User: Which surface does this minibinder cover on the PCI domain-containing protein from Aspergillus?

Target: MDQIHTRAIEALQPFIHLANSNSATSPRFIANLITNATSNPHTYVFAELLETPTIQALRSPNTPEEFQGYLTLLEIFAWGTWQDYQTTPNLPSLSAEQALKLRLLSLLTLSATLKPLTYKTLMDALSISAPAELESLVTKAIYSSLITARLSPPPTLPS

Starting binder: MSSEEIREFFERILRFIRREAREHGVDEEDVRNFRLYFMIFILLLLRDPRFARDFLREFRDFSDRIKRKYGIDEDFDRLMNELERLLN

Model: It covers a largely nonpolar, helical face that includes target L108, L117, Y119, I142, Y143 and L146. All structures and outcomes here are computer predictions, not measurements. Substituted positions are always the binder's, and the residues they touch are the target's.

User: What about L to Q at position 36 and L to D at 86?

Model: L36 rests against target T118, Y119, L122 and L134, while L86 grazes P154. Predicted binding is about unchanged, so the parent, the best design so far, stays. Q36 keeps only Y119, but new contacts elsewhere may compensate.

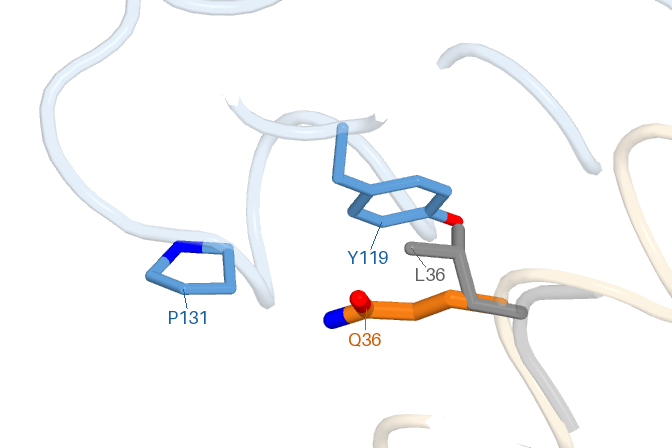
L to Q at 36 near target Y119 and P131, with the old binder overlaid on the new pose (old side chain gray, new orange, target blue). Only one of the repeated predictions is pictured each time, with dashes for its possible hydrogen bonds; the discussion ignores those that don't recur across predictions.

User: R to K at position 85 and L to N at 86?

Model: Both originals only brush target P154. The variant is a poorer predicted binder. Neither replacement holds a contact, and the binder moves, losing hydrogen bonds to the target's Y119 and L146 backbone. Such marginal positions don't readily explain this.

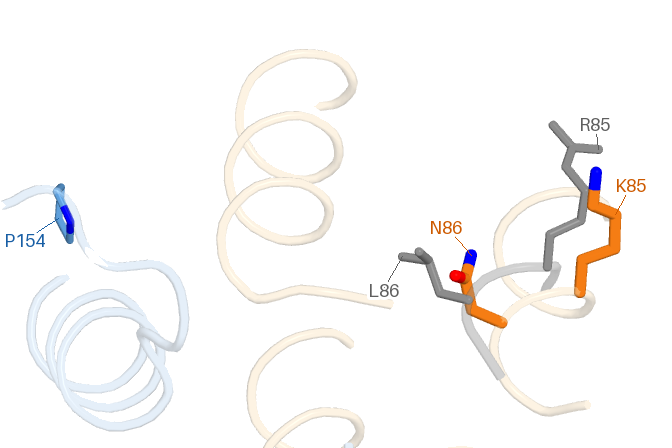
R to K at 85 and L to N at 86, with target P154.

User: L to I at position 36, I to D at 42 and L to N at 87?

Model: L36 sits in the target's Y119 patch, I42 meets I142, and L87 skims P155. By the model, this variant is far less likely to bind. No reliable placement emerges, possibly because D42 brings charge against nonpolar I142.

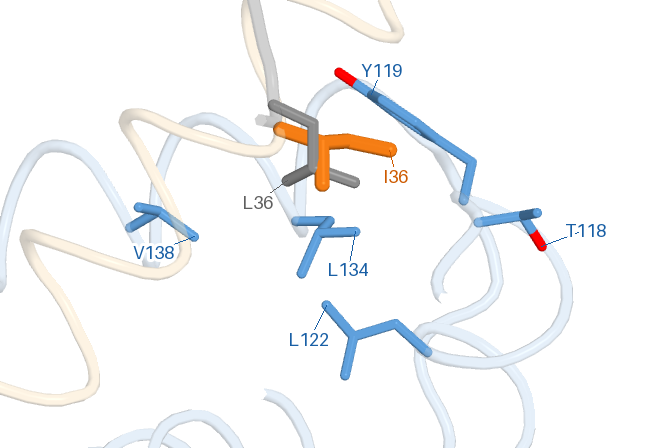
L to I at 36, overlaid on the parent's pose, near target Y119, L122 and L134.

User: H to F at position 24, D to S at 27 and F to R at 51?

Model: None of the originals has a lasting hold on the target. The combination is computed to be highly favorable and becomes the parent. R51 reaches target A112, and the repositioned binder's first helix meets Q3 and I147. F24 and S27 stay off the interface, but could matter through the fold.

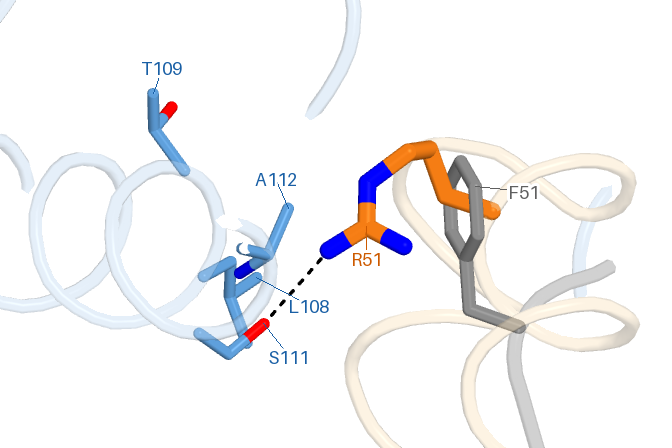
F to R at 51, with target L108, S111 and A112.

User: S to Y at position 2 and D to V at 48?

Model: S2 lightly touches target R7, and D48 grazes H5. The prediction hardly moves, and the parent stays. Y2 finds no partner, while V48 meets target Y44 and V45, a gain perhaps offset by losses at Q3, V138 and I147.

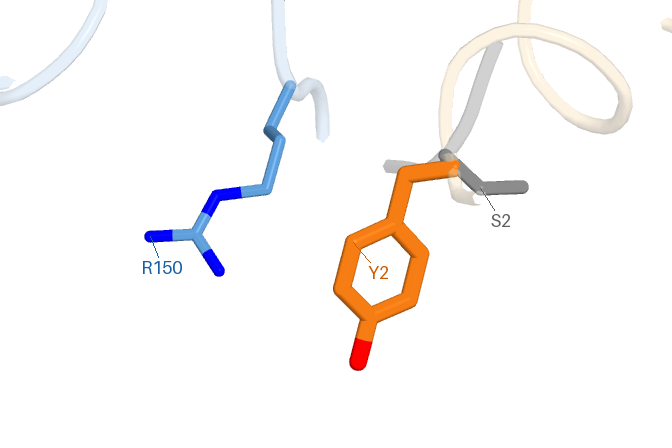
S to Y at 2 near target R150, with the old binder overlaid on the new pose.

User: F to Y at position 10 and R to V at 51?

Model: F10 lies against target I142, Y143 and I147, and R51 against A112. This is a much poorer predicted binder. Y10 retains only I142, and V51 loses touch. The added hydroxyl may suit this nonpolar spot badly, or valine may be too short.

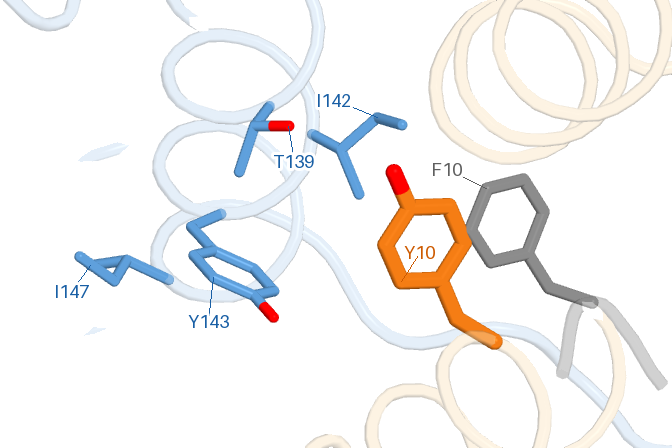
F to Y at 10, with target I142, Y143 and I147.

User: M to Q at position 1, R to F at 7 and E to F at 11?

Model: M1's backbone hydrogen-bonds to target Q3 and R7, binder R7 contacts I147, and E11 hydrogen-bonds to Y143. These substitutions are computed to be strongly unfavorable. Both new rings reach Y143, but the hydrogen bonds from positions 1 and 11 vanish, and extra packing apparently cannot replace them.

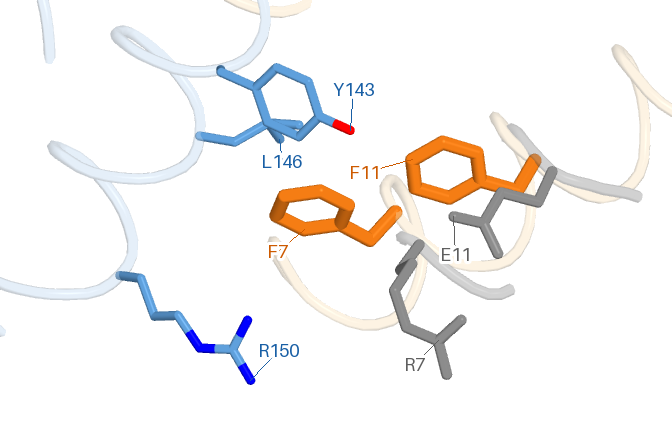
R to F at 7 and E to F at 11 near target Y143 and L146, with the old binder overlaid on the new pose.

User: S to E at position 3 and L to R at 43?

Model: S3 hydrogen-bonds to target R7 and contacts I147, while L43 nestles among Y44, L108, A141 and I142. Binding becomes far less likely, by the model, which cannot settle on an arrangement. Burying arginine's charge in that greasy pocket is a plausible cause.

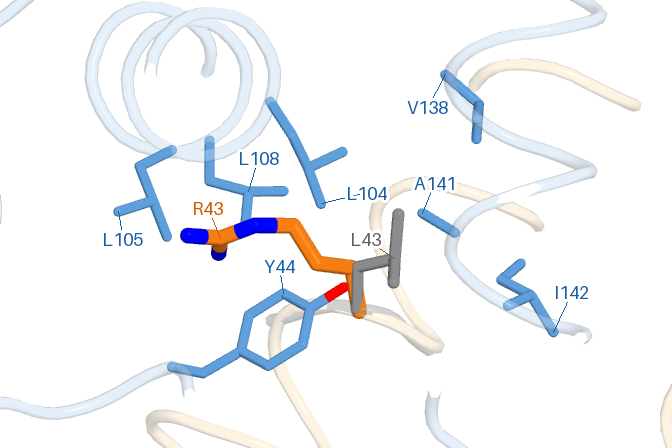
L to R at 43, overlaid on the parent's pose, among target L108, A141 and I142.

User: L to V at position 43, L to F at 46 and E to K at 58?

Model: L43 fills that pocket, L46 contacts target I4, H5, Y44 and L146, and E58 forms a salt bridge with K115. The result is a far poorer predicted binder. V43 loses Y44 and A141, F46 lies on S145 and L146, and the bridge breaks. Valine may underfill the pocket.

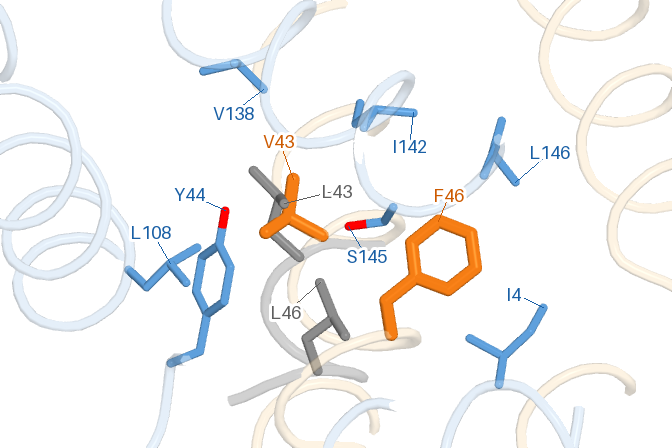
L to F at 46 and L to V at 43, with target L108, I142, S145 and L146.

User: E to Y at position 11 and F to Y at 55?

Model: E11 hydrogen-bonds to target Y143, and F55 leans on L117. The pair is computed to be very unfavorable. Each tyrosine keeps its neighbor, but the Y143 hydrogen bond disappears again, suggesting that it matters.

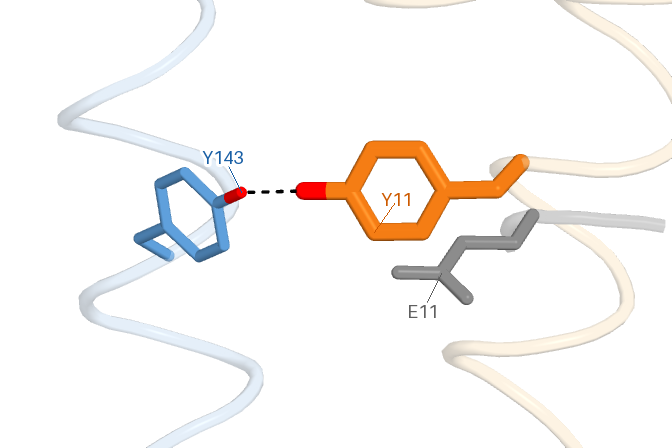
E to Y at 11, with target Y143.

User: I to L at position 6, L to F at 46 and E to V at 58?

Model: I6 touches target R7 and L146, L46 sits by I4, Y44 and L146, and E58 pairs with K115. This variant is more likely to bind, by the model, and becomes the parent. L6 contacts I4 and L146, while F46 spans I4, R7, Y44 and S145. Closer packing may help. The K115 bridge appears dispensable, and F46 alone seems unlikely to explain the earlier drop.

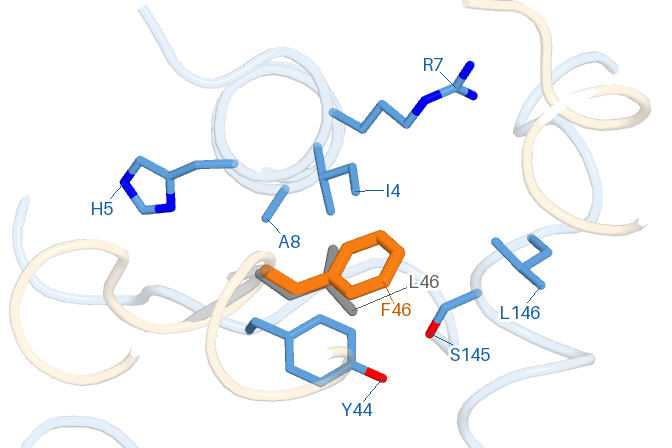
L to F at 46, with target I4, R7, Y44 and S145.

User: E to Q at position 11, L to H at 43 and L to R at 45?

Model: E11 bonds with target Y143, L43 occupies the L108 pocket, and L45 touches I4. Together the substitutions are computed to be heavily unfavorable. No dependable complex forms, perhaps because polar groups replace leucines at nonpolar sites.

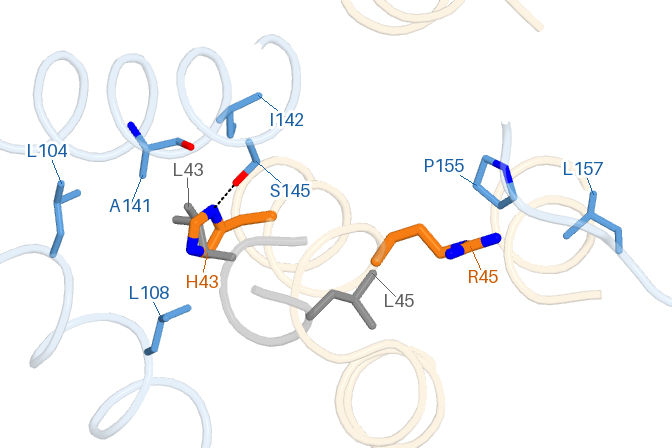
L to H at 43 and L to R at 45, with target L108, A141 and I142.

User: M to F at position 1, S to D at 3 and L to M at 45?

Model: M1 and S3 hydrogen-bond to target R7, and also to Q3 and L146 respectively, while L45 meets I4. The variant is an equally good predicted binder, so the parent stays. F1 and M45 preserve their contacts. D3 adds a salt bridge to target R7 and hydrogen bonds to T148, whose benefit may be spent on shedding water.

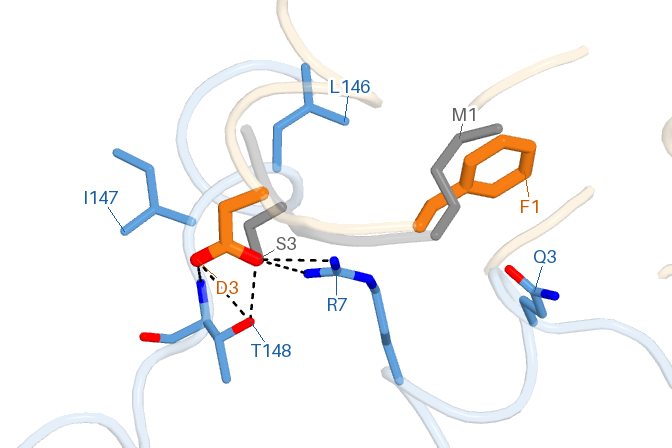
S to D at 3 and M to F at 1, with target Q3, R7 and T148.

User: F to L at position 46 and D to L at 48?

Model: F46 contacts target I4, H5, R7, Y44 and S145, whereas D48 just brushes H5. This is a better predicted binder and the new parent. The binder resettles, with L46 against S145 and L146 and its backbone bonded to A8. L48 reaches target L108, plausibly extending the nonpolar interface, though neither substitution is isolated.

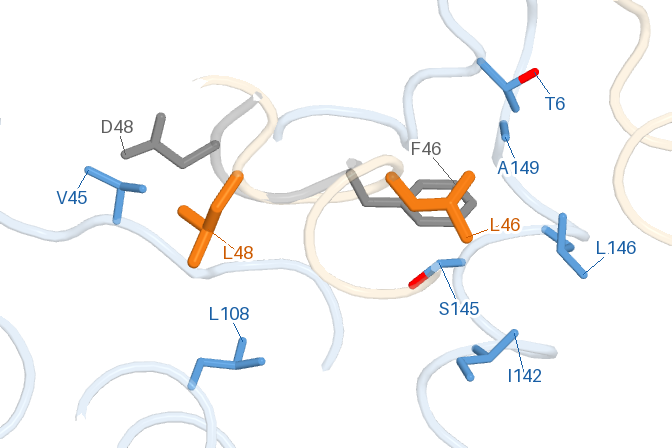
F to L at 46 and D to L at 48 near target L108, S145 and L146, with the old binder overlaid on the new pose.

User: E to K at position 11, L to F at 48 and N to I at 88?

Model: E11 bonds with target Y143, L48 rests on L108, and N88 skims Q3. The model makes this variant much less likely to bind. F48 adds Y44 and V45, but K11 scarcely reaches Y143, and binder R47 loses target H42. The missing hydrogen bonds may outweigh the added packing.

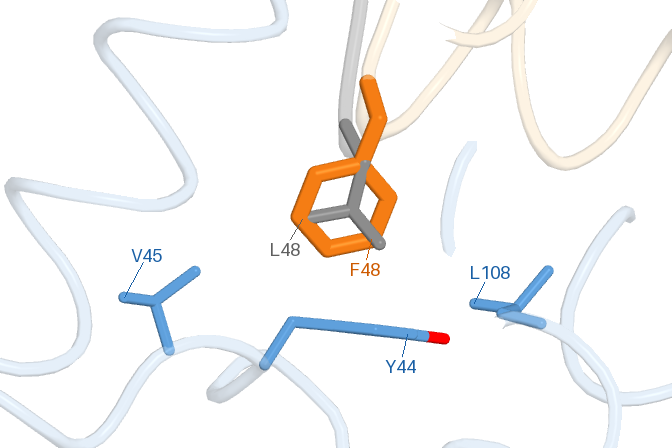
L to F at 48, with target Y44, V45 and L108.

User: S to W at position 3 and M to I at 39?

Model: S3 now only grazes target T6, L146 and A149, and M39 contacts I142. The substitutions are computed to be sharply unfavorable. W3 meets I4 and A149, while I39 trades I142 for E135, V138 and T139. Either bulk at 3 or branching at 39 could unseat the binder.

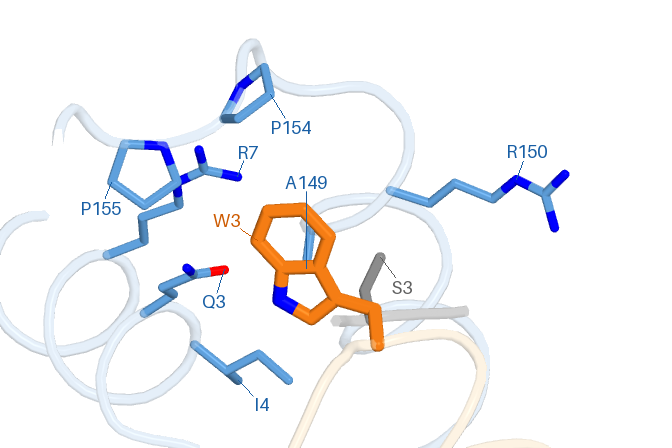
S to W at 3, with target I4, R7 and A149.

User: S to L at position 3 and L to W at 44?

Model: S3 makes those same faint contacts, and binder L44 lies against target L108. A much poorer predicted binder results. L3 reaches I4 and W44 hydrogen-bonds to S111, but binder L43 loses L104 and R47 loosens from H42 and S145. The larger side chains may displace their neighbors.

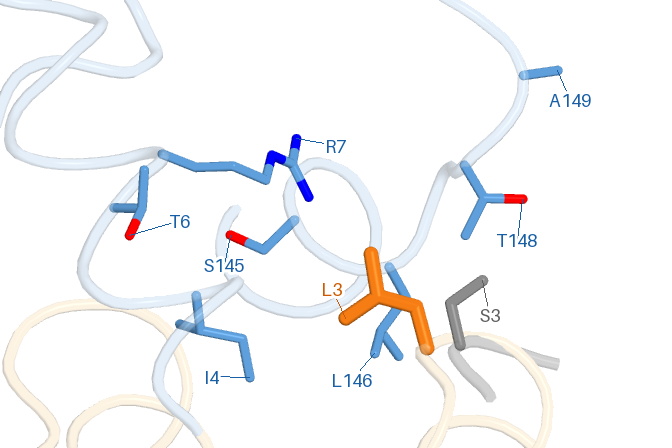
S to L at 3, with target I4, T6 and L146.

User: Which design comes out best, and what does this target want?

Model: The best is the variant that introduces L48, a far better predicted binder than the start, with a confidently modelled interface. It carries L6, F24, S27, L48, R51 and V58, with leucine restored at 46.

Final binder: MSSEELREFFERILRFIRREAREFGVSEEDVRNFRLYFMIFILLLLRLPRRARDFLRVFRDFSDRIKRKYGIDEDFDRLMNELERLLN

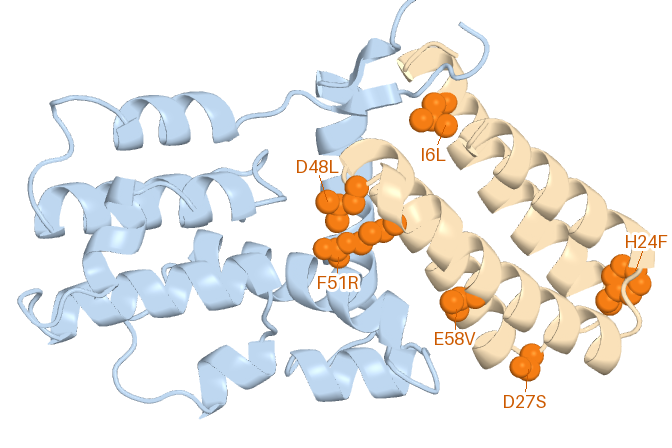
The whole final complex, target pale blue and binder pale orange, with side chains that differ from the start as orange spheres.

The predictions favor a nonpolar center, with binder L43 among target L104, L108, A141 and I142. Binder F10, M39 and I42 cover target I142, binder L6 and L46 meet L146, and binder L44 and L48 meet L108. Binder L36 and F55 extend the cover to target Y119 and L117.

Around this center, they favor polar partners: binder E11 for target Y143, binder R35 for E135, and binder R47 for H42 and S145.

They argue against replacing L43 or E11, putting charge at 42, or placing large nonpolar side chains at 3. These are inferences, since every variant combines substitutions.